Minibinder substitutions against the DNA polymerase V autoproteolytic subunit

The target is the autoproteolytic subunit of bacterial translesion error-prone DNA polymerase V.

Target sequence: MSIKETRAVIIGQAAQPDGSPGCPLYLSPVKAGFPSPAEEYVEQALNLHSYAVKNEAATFFLRASGDSMTGAGIFDGDILVVDRSVPADHKRIVIAAIDGELTVKRLLRQNGSVYLAPENPDYPKFDITNREYVHIWGVVTFALHKL

Starting minibinder: GSYSVRPKMKKYGDNLVPTLLVSVDDGESIQLRQLNAEDELEAYVYSEEEAIRILEAVVKVEKDEELVADFKEAIEIMKANLNQ

Computed backbone of the complex, before any changes:
Amino acid sequence: MSIKETRAVIIGQAAQPDGSPGCPLYLSPVKAGFPSPAEEYVEQALNLHSYAVKNEAATFFLRASGDSMTGAGIFDGDILVVDRSVPADHKRIVIAAIDGELTVKRLLRQNGSVYLAPENPDYPKFDITNREYVHIWGVVTFALHKL
Amino acid sequence: GSYSVRPKMKKYGDNLVPTLLVSVDDGESIQLRQLNAEDELEAYVYSEEEAIRILEAVVKVEKDEELVADFKEAIEIMKANLNQ
């Protein structure tokens, strides 16, 4: 059986890296089915912290390849939405840079140790507590799947 | 044409993952899985607009022309309905 750790390849960025908007106060003029006099204010309040999801300068799109993350709903061929501005906390699905490759793992912090764990029992988790050459590149926020 | 946007909790292994199923006229479906959602209600409040934003950004970078065409059709239909 071929075992393929889920890897990721950058396919693009949501916004121009240079010349980004000067003010991050862009609140989407979202008129979704919320027609009320307060919808503009509600939209602003909801979008201020949601702008981390809409932070286009820190948002990248990656193509996933492999099957080590299927238990998290990430499948071969998926487009991953990755936000480099989101903190990589315990239990977050992250993109880790290891030996020049971007891989997809769940970050676990346990008893002072740090692990990169697959979401597939056929794959091992890795202790990275003292591995200075492993970098957390960003947090995976969405996976887009075409049926 | 028509579209549908349907929220669903999907189970993968031991994980429950909020999923937005986006369907368009000819029965094609796109699934958007929200991996960082803190609760199901928050995800659904933003789902159509979030899906539009994600799809708009993806079409700028995706090279599969057939997939891009499908995404653009879904975007146009969803935007027209949101602007009503």

Every structure here, and every gain, loss or lack of change in binding, is a computed estimate rather than a measurement.

The V58E mutant is predicted to diminish binding sharply. V58, on the binder's first helix, rests against target F61 and I79, whereas the mutant cannot be placed reliably on the target. The likely cause is the cost of burying a carboxylate in a hydrophobic patch. The starting design remains the incumbent.

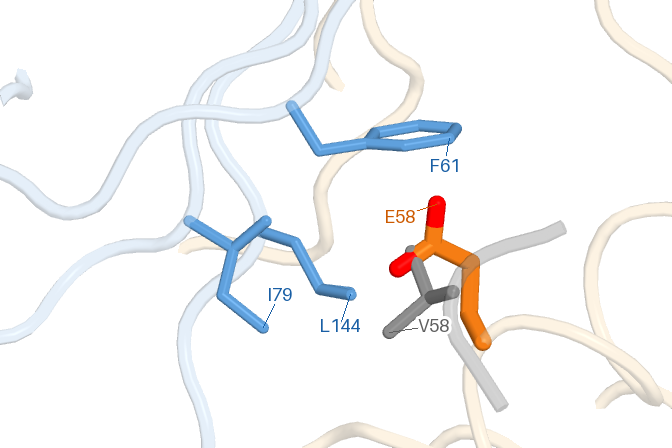
V58E overlaid on the earlier pose near target F61, I79 and L144, with the old side chain gray, the new one orange and target residues blue. Dashes in these pictures mark polar contacts in a single prediction; a bond that most other predictions lack is treated as absent in the text.

With N36D, predicted affinity increases. In a binder loop, N36 touches target R92 and hydrogen-bonds to the backbone of target V140. D36 instead lies against target T141 and hydrogen-bonds to R92 through its own backbone. A negative charge may suit the arginine's surroundings, although no salt bridge appears. This mutant becomes the incumbent.

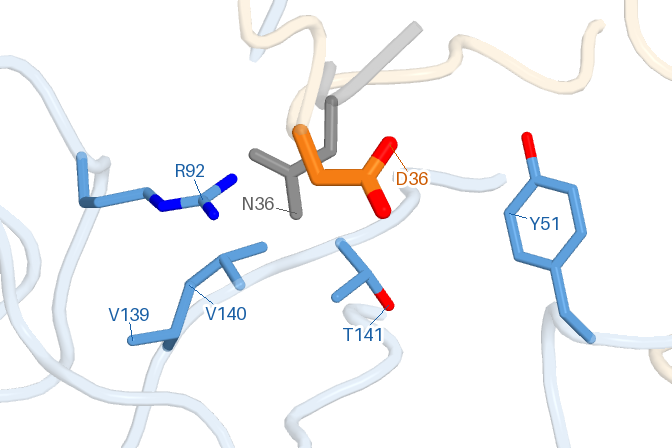
N36D with target R92, V140 and T141.

Q31M makes the modelled interaction much weaker and is dropped. Q31, in the binder's third strand, pairs backbone to backbone with target H145 and also leans against it. No dependable complex emerges with methionine. Since methionine could make the same backbone bond, the polar side chain may matter, but the contacts do not show how.

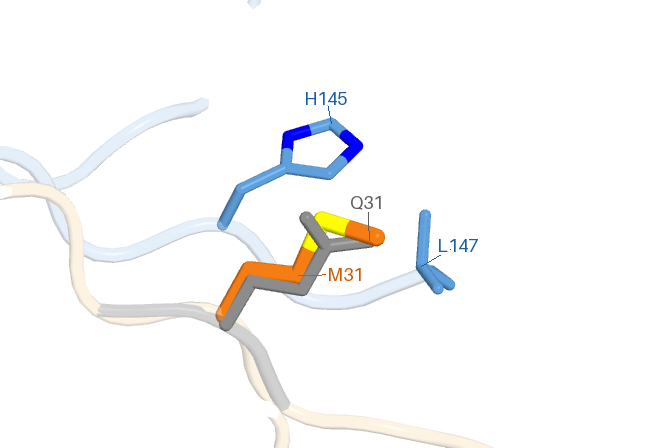
Q31M with target H145 and L147.

For D36N/E62Q, predicted affinity decreases steeply, and the incumbent stays. One substitution undoes the earlier gain beside target R92 and T141, while the other neutralizes E62, a binder loop residue that forms a salt bridge with target R63. The mutant's placement is uncertain. The starting design docks with N36, which casts suspicion on the lost charge at 62, though both changes may contribute.

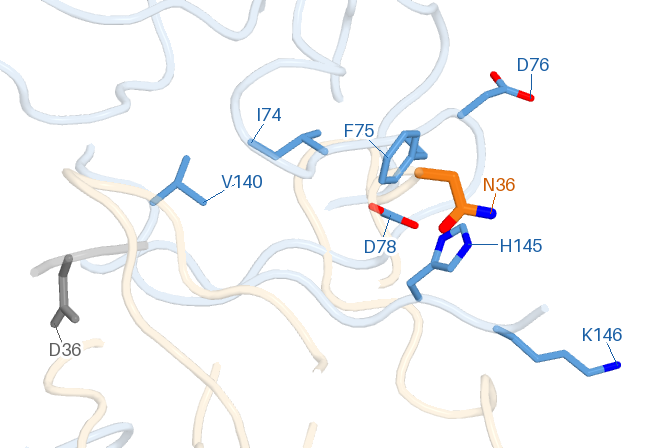
The D36N substitution of D36N/E62Q, overlaid on the earlier pose near target I74, F75 and V140.

Y12F is predicted to boost binding and is carried forward. On the binder's first strand, both rings lie over target G71, A72, G73 and F75, so the contacts alone do not explain the gain. This surface offers little polar side-chain chemistry, and plausibly prefers a ring with no hydroxyl to desolvate.

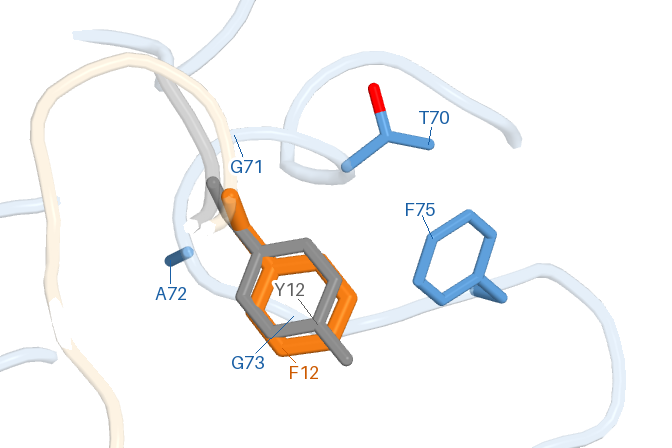
Y12F with target G71, A72, G73 and F75.

The modelled interaction gets far weaker with F12H. Histidine still reaches target G71, G73 and F75 but loses A72. Gains elsewhere, including a salt bridge from binder R33 to target D78, do not compensate. As with tyrosine, a more polar ring seems to suit this patch less well, and F12 stays.

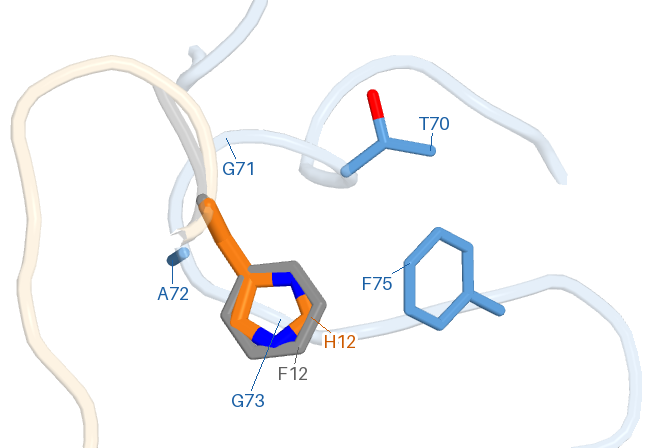
F12H with target G71, A72, G73 and F75.

D36P is predicted to diminish binding, so the aspartate is kept. D36 sits against target T141, while proline only grazes target R92. Proline lacks both the charge and the backbone NH, and it constrains the loop, any of which could account for the decline.

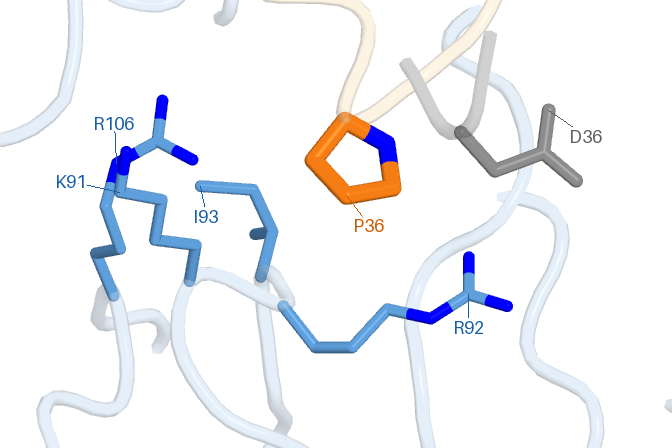
D36P with target R92 and I93, the old binder overlaid on the new pose.

Predicted affinity increases for L32M/Y46F, which becomes the incumbent. In the third strand, L32 touches target F142 and L144, and M32 keeps only L144. Meanwhile F46, in a binder loop, meets F142, where Y46 has no consistent contact with the target. The phenylalanine may take over covering this hydrophobic spot, but neither substitution is tested alone.

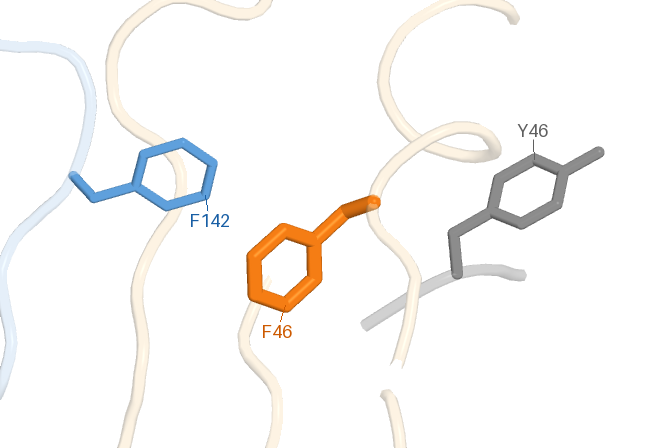
The Y46F substitution of L32M/Y46F, with target F142.

L35F/L67F strongly diminishes predicted binding and is set aside. L35, in the loop after the third strand, nestles among target I74, I93, F142 and A143 and pairs with the backbone of T141. F35 retains these contacts and extends to V140 and more of T141. On the second helix, F67 adds target I79 to the leucine's contact with K146. Binder A37 reaches target R92, but D36 loses its hold on R92 and T141. The larger rings may crowd the interface, though the blame cannot be assigned to either one.

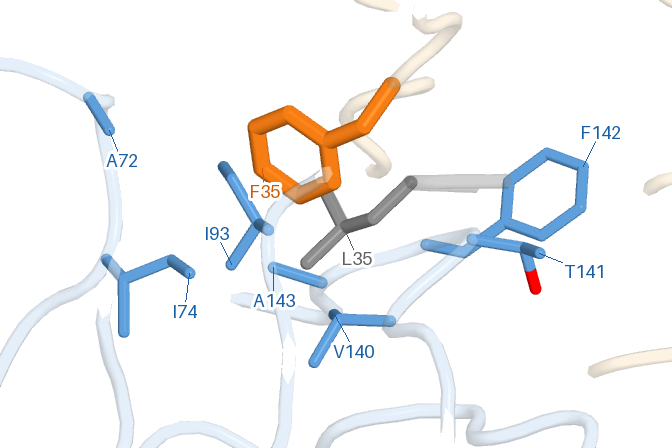
The L35F substitution of L35F/L67F, with target I74, I93, V140, T141, F142 and A143.

L35I leaves predicted affinity essentially unchanged, and L35 is retained. Isoleucine touches the same target residues as F35 does, and binder D36 again loses its contacts, while binder F12 slips off target A72. The site appears to accept either aliphatic isomer. The result also suggests that losing the D36 contacts is not enough to explain the previous mutant's drop.

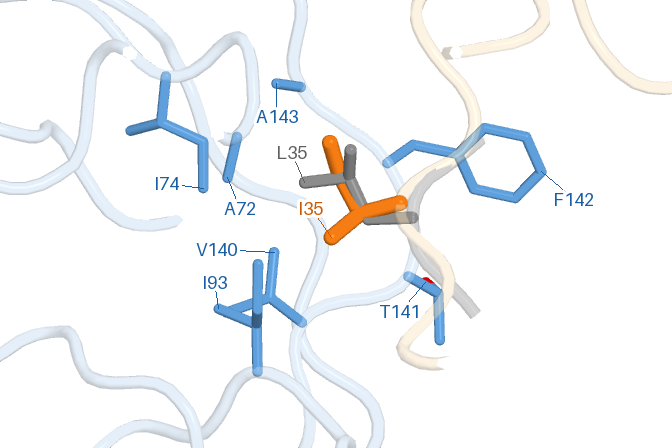
L35I with target I74, I93, V140, T141, F142 and A143.

With M32V, the modelled interaction gets stronger, and the mutant takes over as the incumbent. Valine touches both target F142 and L144, where methionine reaches only L144, although binder R33 no longer lies against target G73 and F75. A compact, beta-branched residue favors strand geometry and may fit well alongside binder F46.

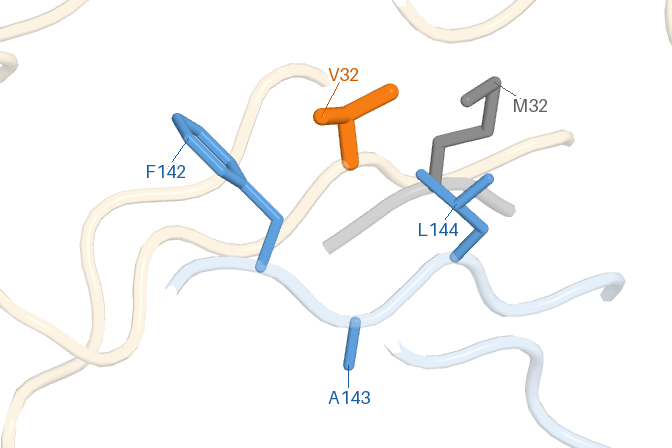
M32V with target F142, A143 and L144.

S29I/E62W is predicted to diminish binding severely and is discarded. In the incumbent, S29 of the third strand pairs with the backbone of target L147, and E62 forms its salt bridge with target R63. The mutant yields no trustworthy binding mode. Removal of the E62 charge is shared with D36N/E62Q and may be a common cause, but the added bulk at either position could also be responsible.

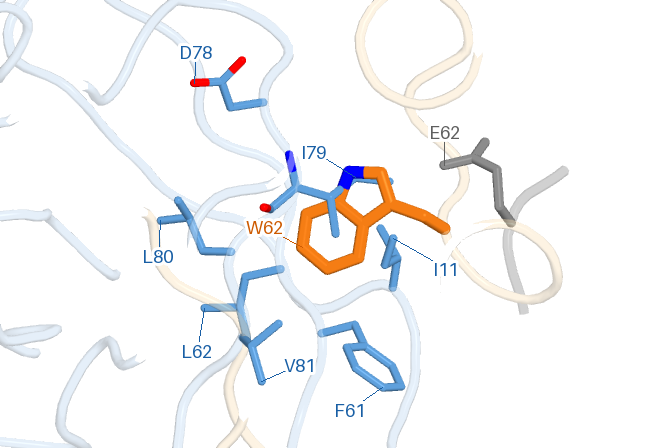
The E62W substitution of S29I/E62W, overlaid on the earlier pose near target I11, F61 and I79.

N15M brings a large decrease in predicted affinity, so N15 stays. From the binder's second strand, the asparagine hydrogen-bonds to target R106, E119 and the backbone of G71. Methionine cannot replace that network and makes no lasting contact. The binder shifts, gaining a salt bridge from its E28 to target K146, while its F12, I30 and L55 lose target G71, K146 and L144, respectively. The amide probably helps fix the binder's orientation.

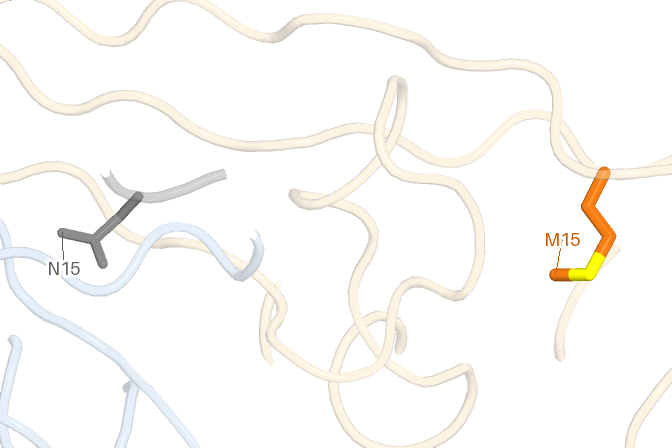
N15M, with the old binder overlaid on the new pose and no target residue near enough to draw.

The modelled interaction is about as strong with E28Q, which is not adopted. In the third strand, E28 only brushes target K146, and Q28 is similarly marginal against K146 and L147. Binder V61 also loses target I11. The charge at 28 seems to contribute little in this pose.

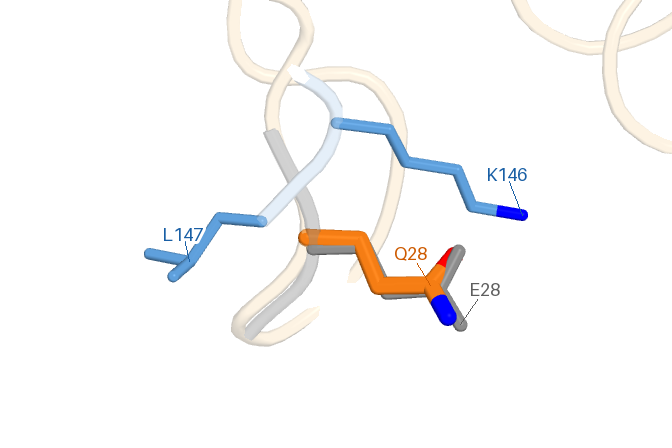
E28Q with target K146 and L147.

R33E makes the modelled interaction far weaker and is rejected. R33, in the third strand, hydrogen-bonds to the backbone of target G73, rests against H145 and pairs with the backbone of A143. Glutamate keeps only the A143 pairing. The binder moves, and its V32 loses target F142, while its S29 and L35 pick up L147 and V140. Glutamate cannot donate a hydrogen bond to a backbone carbonyl, and nearby target D78 probably repels it.

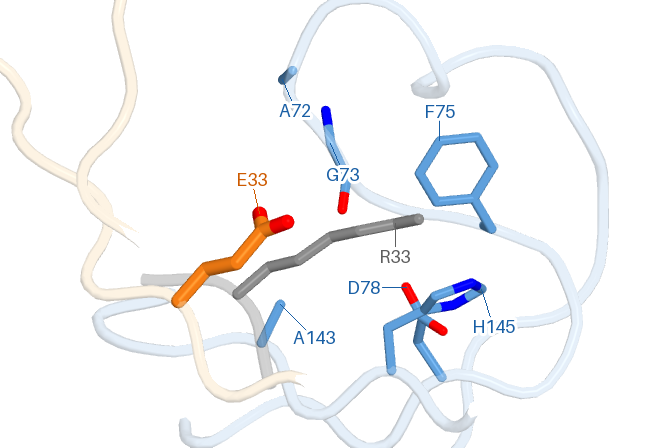
R33E with target G73, D78, A143 and H145.

A57G has no appreciable effect on predicted affinity, and the incumbent stands. On the first helix, the alanine's methyl group meets target F61, which glycine scarcely reaches, and binder D70 loses contact with target K146. Both contacts appear to be peripheral.

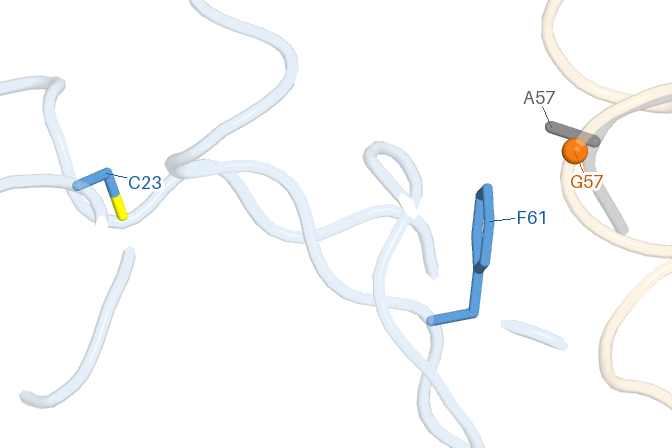
A57G with target C23 and F61.

The best design carries Y12F/L32V/N36D/Y46F. Its predicted affinity is much higher than that of the starting design, and its interface is modelled with confidence.

Final minibinder: GSYSVRPKMKKFGDNLVPTLLVSVDDGESIQVRQLDAEDELEAYVFSEEEAIRILEAVVKVEKDEELVADFKEAIEIMKANLNQ

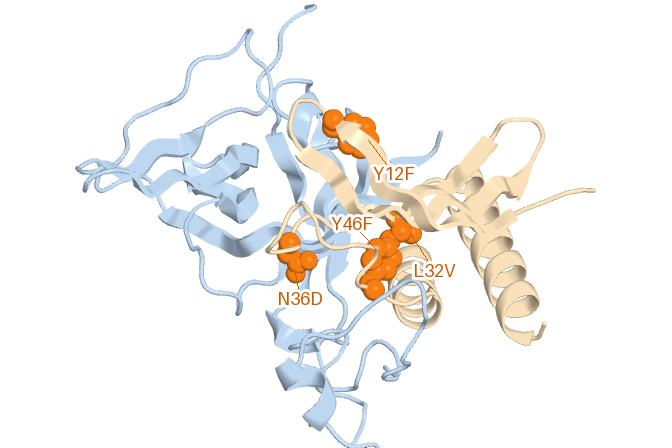
The final complex, with the target pale blue, the binder pale orange and the side chains that differ from the start as orange spheres.

The predictions favor a binder that pairs its backbone, through positions 29, 31, 33 and 35, with target T141 to L147 and covers the neighboring hydrophobic surface. That means valine at 32 against target F142 and L144, leucine or isoleucine at 35 near I74, and a nonpolar residue such as valine at 58 against F61 and I79. Phenylalanine is preferred at 12, over target G71 to F75, and may help at 46, beside F142.

Around this core, the predictions favor specific polar side chains: asparagine at 15 for target G71, R106 and E119, glutamine at 31 by H145, arginine at 33 for G73, aspartate at 36 near R92 and probably glutamate at 62 for R63. Positions 28 and 57 tolerate the modest changes tried. The substitutions to avoid are acids at 33 or 58, methionine at 15 or 31, histidine at 12, proline at 36, and the bulkier pairs L35F/L67F and S29I/E62W.